# Minibinder variants against a Thermoplasma COQ10 START domain protein

The target is the coenzyme Q-binding protein COQ10 START domain-containing protein from Thermoplasma.

Target sequence: MITFRKRVEIEADPAEVFRVISDPWRITEFWKGTRQVIEDGDFYRIRFAFPAWGLMSFHPDAERMTVLTSYLKGPVRGSKVDAVLVSSGKTVLQTEWNVRLSFYLRPFERRIASHFESGADHAINRIKESVEKDKK

Starting binder sequence: QSERDKNEAYEAFSRAVEIAEDVEDPETKGRLAKALLRIAFLFEFIDYALIASLLSSAIENATSPSDLASRLENTAEKLQKIKERLQ

This is the structural model for those sequences.
């Protein structure tokens, strides 16, 4: 089980951050481990940087300002929750991962987990940069 | 290499992984895991159309999980030899 949480402060209205993270067609812009997103009925087929396709569901919740991504098939299975929070008057973007690797990848779990944590940190900073640029 | 060929190779690999994950015999499942890992690392060096063809053939022609393991081990060996000749 790979579990971690990353967060970043964003100088923007929470609604602007939520609008960006709730758009499934911008995932590949920020999350570089995901190379392609294709609509497949109620789900999305995704192509990872690693040689595998996956299947995900994508559930924005505007009331909670969260996006639940569930990885249903592929090299990674489980969930991540992206949340827009207000903490001490500041907008914070948080991503929380709870995922497992496919059985043939488990011997490399520690290395892959480190890669996921670094990639998530870079992704939320890309989101921050994008939203803060658009504000100006 | 075309994006269609890449998609076909990824899809064939994903099918093989799904079959292997459901295998109950630990020895056979271990053989499948090692073969799949070897093949995964060869994707960068080998034409996607060839990978797709060999994986699809292995899946379609396998008569048992153990037979699939043997076919994927042979595929990994063949791809490794091709990589070595290209270098």
């Amino acid at each position: 089980m790979i579990t971690f949480r990353k967060r970043v402060e964003i100088e923007a209205d929470p609604a602007e951050v939520f609008r960006v993270i709730s758009d499934p067609w911008r995932i590949t812009e920020f999350w570089k481990g995901t190379r392609q997103v294709i609509e497949d009925g109620d789900f999305y087929r995704i192509r990872f940087a690693f040689p595998a396709w996956g299947l995900m569901s994508f559930h924005p919740d505007a009331e909670r300002m969260t996006v639940l991504t569930s990885y249903l098939k592929g090299p990674v299975r489980g969930s991540k929750v992206d949340a827009v929070l207000v903490s001490s008057g500041k907008t914070v973007l948080q991503t929380e991962w709870n995922v497992r690797l496919s059985f043939y990848l488990r011997p490399f779990e520690r290395r892959i987990a480190s890669h996921f944590e670094s990639g998530a940190d870079h992704a939320i900073n890309r989101i921050k940069e994008s939203v803060e640029k658009d504000k100006k | 290499q075309s994006e269609r060929d890449k998609n076909e190779a990824y899809e064939a690999f994903s099918r093989a992984v799904e079959i292997a994950e459901d295998v109950e015999d630990p020895e056979t499942k271990g053989r499948l895991a090692k073969a799949l890992l070897r093949i995964a690392f060869l994707f960068e060096f080998i034409d996607y159309a060839l990978i797709a063809s060999l994986l699809s053939s292995a899946i379609e022609n396998a008569t048992s999980p153990s037979d699939l393991a043997s076919r994927l081990e042979n595929t990994a060996e063949k791809l490794q030899k091709i990589k070595e000749r290209l270098q």

All structures and binding effects described here are computed, not measured.

## Y10F and L36H

The predicted verdict on Y10F with L36H is essentially unchanged binding. In binder helix 1, Tyr10 lies against target Arg47, Pro51, Ala52 and Trp53, whereas Phe10 keeps only Trp53. In helix 2, Leu36 just grazes target Phe103, while His36 meets both Phe103 and Tyr104. The binder also shifts, bringing its Leu32 onto Phe103 and breaking the salt bridge from its Glu21 to target Arg77. Gains and losses may cancel, and the starting design remains the parent sequence.

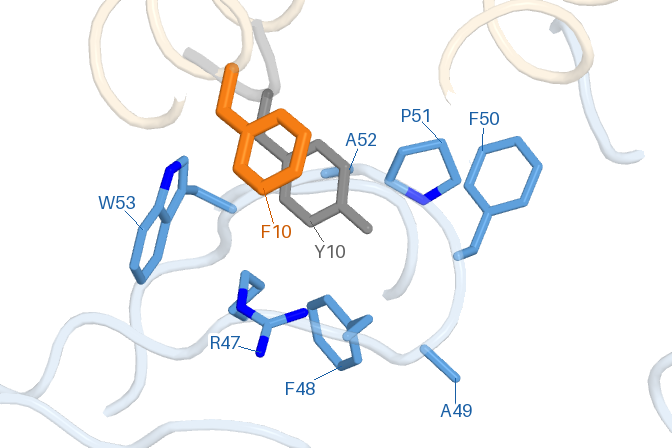
Y10F near target Arg47, Pro51 and Trp53, with the old side chain gray, the new one orange and target residues blue. Each close-up shows one of several predicted models, with close polar atoms joined by dashes; a bond that most other predictions lack is treated as absent in the text.

## Y10A and S14T

For Y10A with S14T, the modelled binding verdict is an improvement. Ala10 retains the tyrosine's contacts except target Pro51, and Thr14, a turn along helix 1, preserves serine's hydrogen bond to the target Trp53 backbone. Binder Asn7 gains a hydrogen bond to target Arg47, and binder Lys6 no longer holds its positive charge close to that arginine. Removing the ring may let the helix settle better, though neither mutation is tested alone. Both are kept.

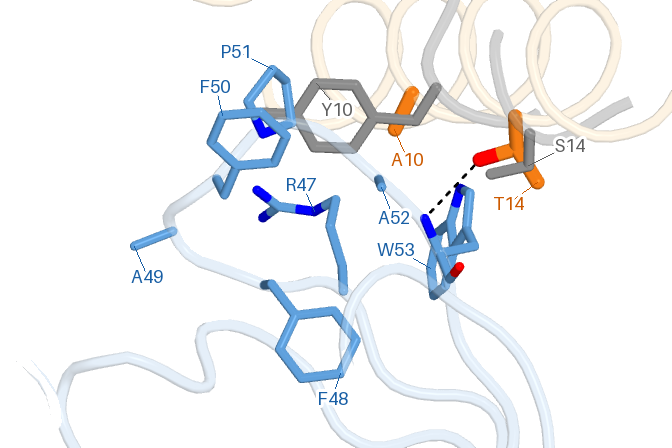
Y10A and S14T beside the target stretch from Arg47 to Trp53.

## K78E

Computed binding places K78E about level with the parent sequence. Neither lysine nor glutamate at this helix 4 position makes lasting contact with the target, which probably explains why reversing the charge matters so little. Lys78 stays.

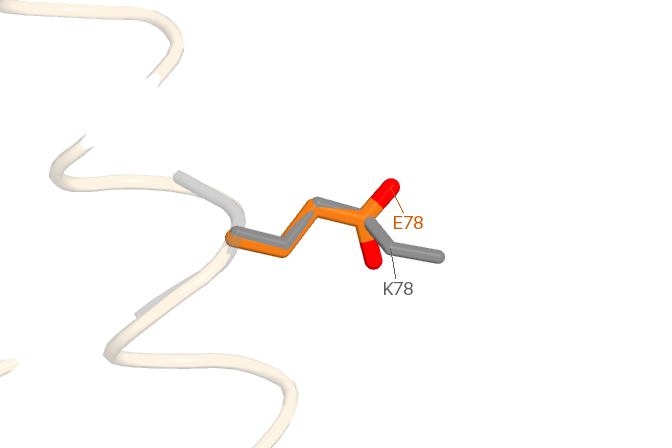
K78E, with no target residue near enough to be drawn.

## K6Y and N7Y

K6Y and N7Y, placed together in the parent sequence, shift predicted binding unfavorably. In the parent, Lys6 rests against target Arg47, while Asn7 hydrogen-bonds to Arg47 and the Trp53 backbone and lies against Trp53. The variant cannot be placed reliably, so its contacts are unknown. Losing the small amide may be costly, but the pair does not separate the two effects. It is dropped.

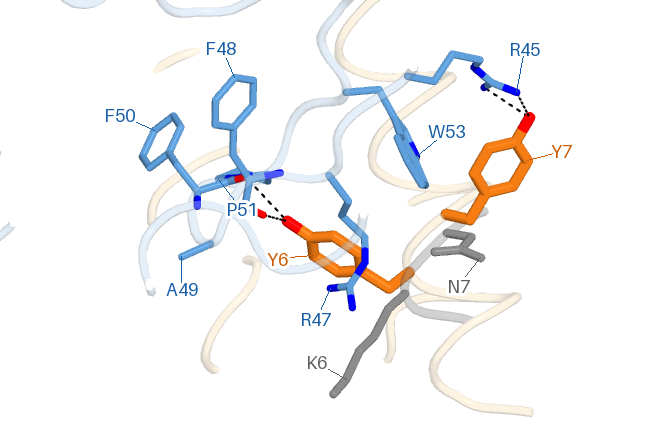
K6Y and N7Y near target Arg45, Arg47 and Trp53.

## V17A and L37W

The V17A and L37W changes together help predicted binding. Ala17 in helix 1 still touches target Tyr104, and Trp37 in helix 2 takes over leucine's contact with target Phe108. Binder Phe13 now reaches target Phe50, and binder Leu36 reaches Tyr104. The redistributed bulk may fit this aromatic surface more closely. Both mutations carry forward.

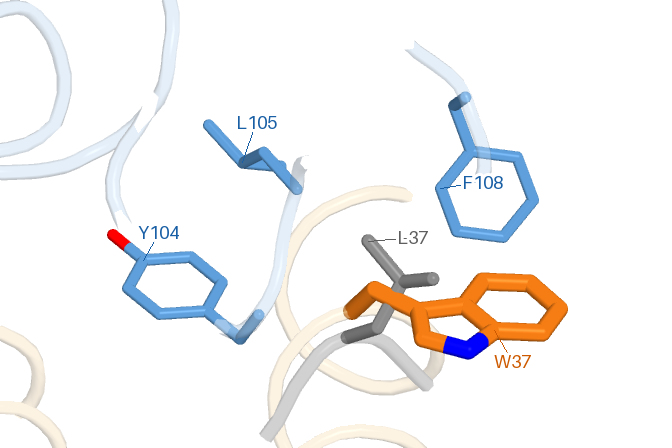
L37W beside target Tyr104, Leu105 and Phe108.

## A40L

The predicted affinity of the A40L variant comes out ahead of the parent sequence. Both residues at this helix 2 position touch target Phe50 and Pro51, but leucine probably buries more of that nonpolar loop. Binder Ala10 picks up Pro51, while binder Phe13 loses Phe50. Leu40 is kept.

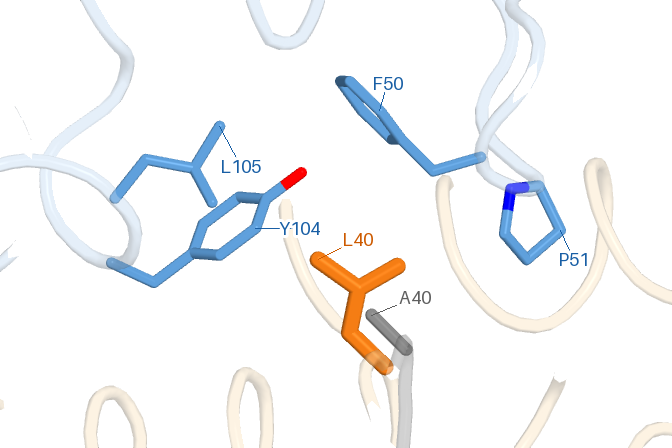
A40L among target Phe50, Pro51, Tyr104 and Leu105.

## T14D

The verdict on T14D is greatly reduced predicted binding. Thr14, like serine before it, hydrogen-bonds to the target Trp53 backbone, and with aspartate no dependable complex emerges. A carboxylate cannot donate a hydrogen bond as a hydroxyl can and is costly to bury, either of which could explain the loss. Thr14 stays.

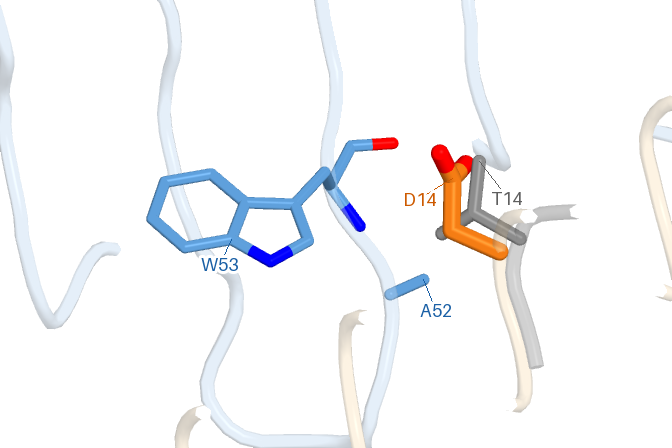
T14D next to target Ala52 and Trp53.

## K6L and L40M

With K6L and L40M in the binder, computed binding holds roughly steady. Leu6 lies against target Arg47 as lysine does. Met40 keeps target Pro51 but trades Phe50 for Leu105, and binder Ala10 loses target Trp53. Exchanging one hydrophobic contact for another seems tolerable, although opposing effects could be hidden in the pair. Neither mutation is adopted.

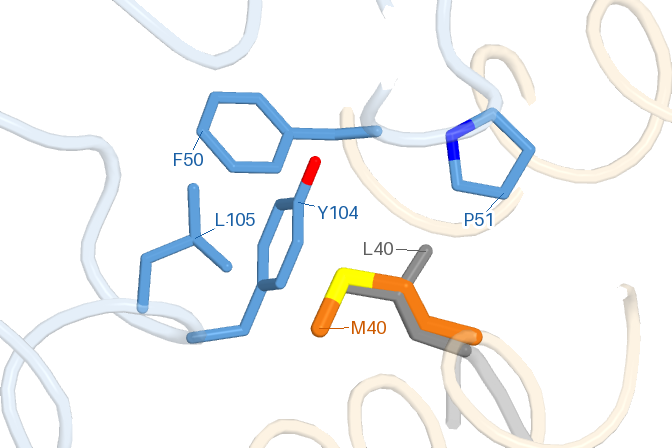
L40M among target Phe50, Pro51, Tyr104 and Leu105.

## A20G

Modelled binding puts A20G above the parent sequence. Ala20 in helix 1 sits against target Phe103, which glycine hardly reaches. Nearby, binder Glu18 gains a salt bridge to target Arg77, and binder Glu21 now lies along Arg77 and hydrogen-bonds to target Ser102. Glycine usually destabilizes a helix, but here removing the methyl group may let the glutamates approach their partners. Gly20 carries forward.

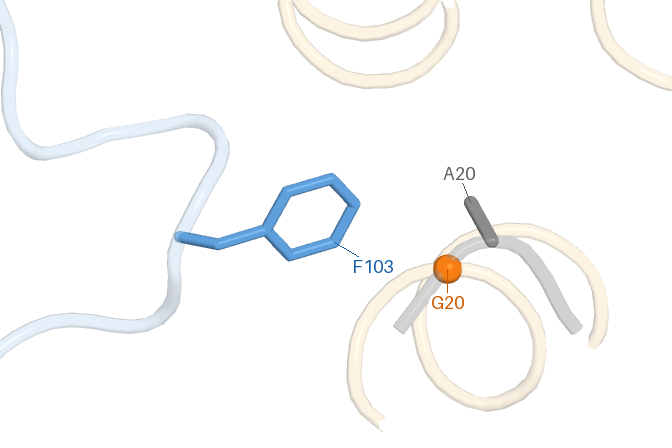
A20G facing target Phe103.

## E21L

Introducing E21L into the parent sequence shifts predicted binding sharply for the worse. Glu21 forms a salt bridge with target Arg77 and a hydrogen bond with Ser102, and touches Phe103. Leucine keeps only Phe103, which binder Leu32 no longer reaches. Nonpolar contact apparently cannot replace the carboxylate's interactions, and Glu21 is retained.

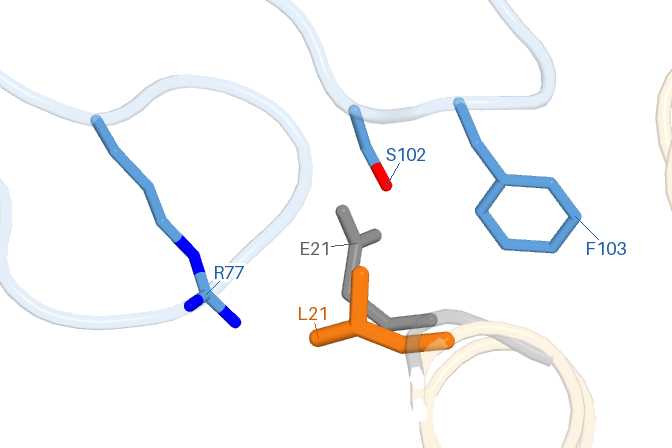
E21L beside target Arg77, Ser102 and Phe103.

## W37I and L79M

Changing W37I and L79M together is expected to help binding. Trp37 contacts target Phe108, while the smaller Ile37 contacts both Phe108 and Tyr104. Position 79, in helix 4, has no persistent target contact with either residue. Binder Glu21 adds a hydrogen bond to the target Phe103 backbone, although Ala10 loses target Trp53 and Lys6 again approaches the like charge of target Arg47. Ile37 is the likelier contributor, but it is not isolated. Both are kept.

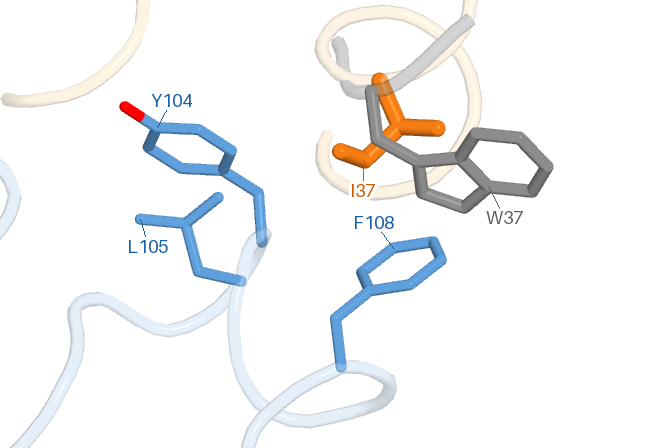
W37I beside target Tyr104, Leu105 and Phe108.

## K6Y

In computed affinity, the K6Y variant comes out ahead of the parent sequence. Tyrosine removes lysine's positive charge from beside target Arg47, keeps the contact and extends to Pro51, while binder Ala10 loses target Arg47 and Ala52. The ring's added reach may matter as well as its neutrality, since leucine brought no gain when paired with L40M. The result also points to N7Y as the problem in the earlier double tyrosine variant, though the parent has since changed. Tyr6 carries forward.

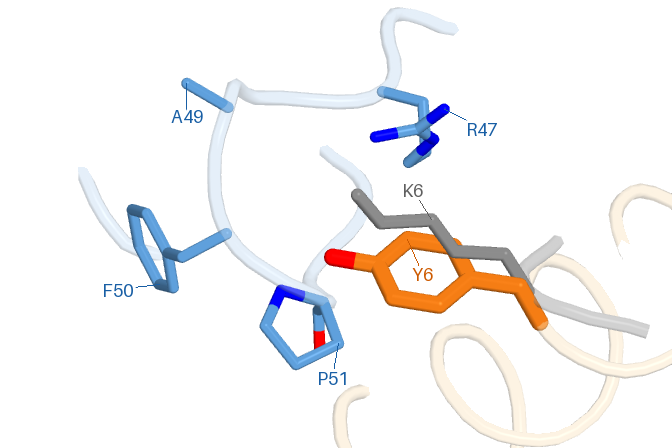
K6Y near target Arg47, Ala49, Phe50 and Pro51.

## L40E

The predicted verdict on L40E is much weaker binding. Leu40 covers target Phe50 and Pro51, whereas glutamate holds only Pro51. Placing a charge on this nonpolar patch probably costs more than is recovered by a new salt bridge between binder Glu21 and target Arg106. Leu40 stays.

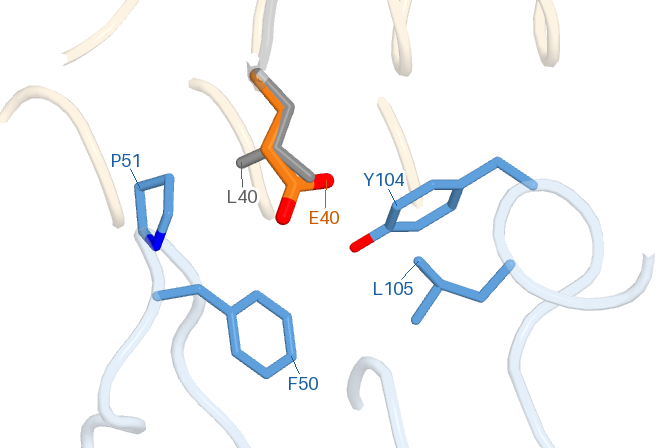
L40E among target Phe50, Pro51, Tyr104 and Leu105.

## N7R

With N7R in the binder, modelled binding is far worse. Arginine preserves asparagine's hydrogen bonds to target Gln36 and the Trp53 backbone, along with its contact with Trp53. However, the hydrogen bond to target Arg47 gives way to two positive charges side by side, a likely cause of the decline. Asn7 is retained.

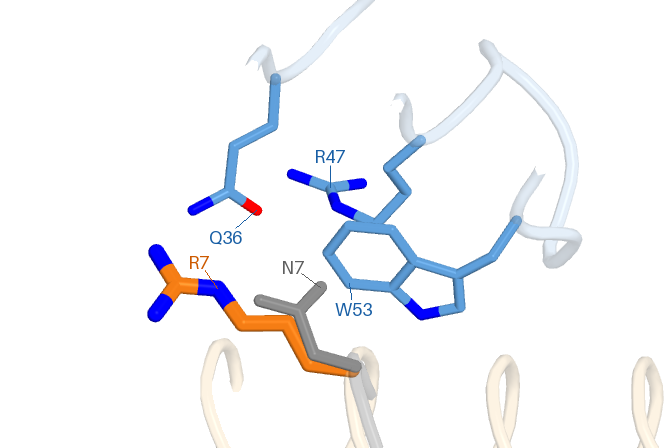
N7R near target Gln36, Arg47 and Trp53.

## F43I

Predicted binding ranks F43I far below the parent sequence. Both side chains at this helix 2 position touch target Pro51. Binder Tyr6 gains a hydrogen bond to the target Ala49 backbone and Ala10 regains target Ala52, while the distant salt bridge from binder Glu21 to target Arg77 breaks. These contacts do not clearly explain so large a loss, though a flat aromatic ring may suit proline better. Phe43 stays.

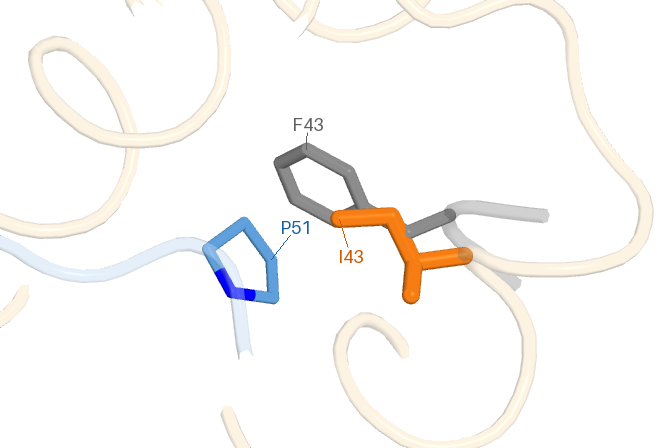
F43I beside target Pro51.

## E21I

E21I, placed in the parent sequence, moves predicted binding strongly downward. Glu21 links target Arg77, Ser102 and the Phe103 backbone, and the isoleucine variant has no trustworthy bound arrangement. Like leucine, its side chain can form neither salt bridges nor hydrogen bonds, which plausibly accounts for both results. The mutation is dropped.

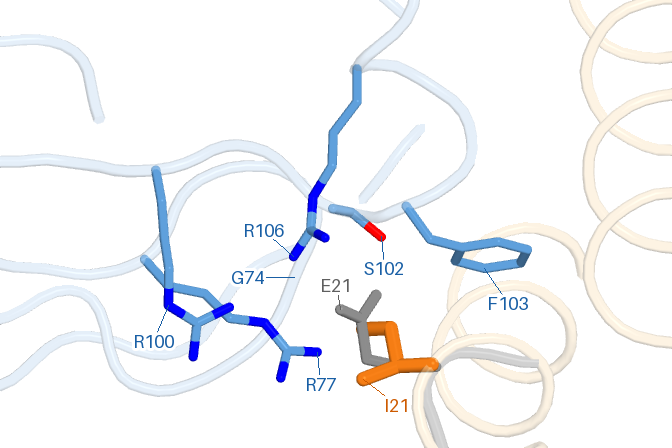
E21I laid onto the parent's pose, near target Arg77, Ser102, Phe103 and Arg106.

## Final design

The best design overall is the single K6Y variant, which differs from the start by K6Y, Y10A, S14T, V17A, A20G, L37I, A40L and L79M. Its interface is confidently modelled, and its predicted binding is far better than the starting design's.

Final binder sequence: QSERDYNEAAEAFTRAAEIGEDVEDPETKGRLAKALIRILFLFEFIDYALIASLLSSAIENATSPSDLASRLENTAEKMQKIKERLQ

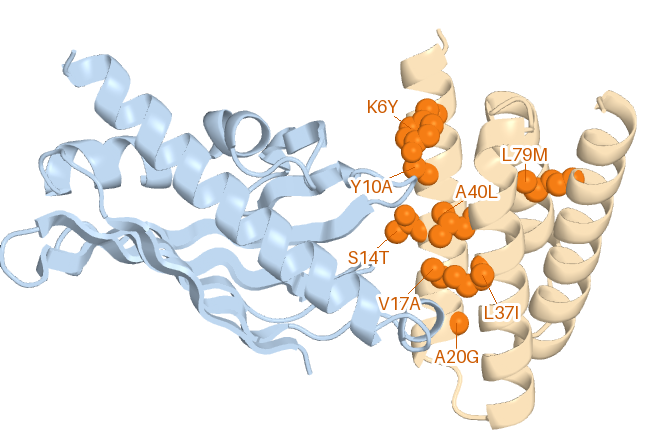
The final complex, with the target pale blue, the binder pale orange and side chains that differ from the start as orange spheres.

## What this target wants from a binder

Along helix 1, the predictions favor precise polar contacts. Binder Asn7 serves target Gln36, Arg47 and Trp53, and a small hydroxyl side chain at 14 meets the Trp53 backbone. Binder Glu11 pairs with target Arg45, and Glu18 and Glu21 with Arg77, although of these glutamates only Glu21 is probed directly. Tyrosine suits position 6, against target Arg47 and Pro51. Small residues at 10, 17 and 20 accompany gains, with only Gly20 tested alone.

Along helix 2, the predictions favor nonpolar side chains. Binder Leu40 covers target Phe50 and Pro51, and Phe43 also rests on Pro51. Binder Leu32, Ala33, Leu36 and Ile37, with Phe13 from helix 1, cover the target's aromatic patch of Phe103, Tyr104 and Phe108.

The predictions argue against arginine and probably tyrosine at binder position 7, acidic residues at 14 or 40, aliphatic replacements for Glu21, and isoleucine in place of Phe43.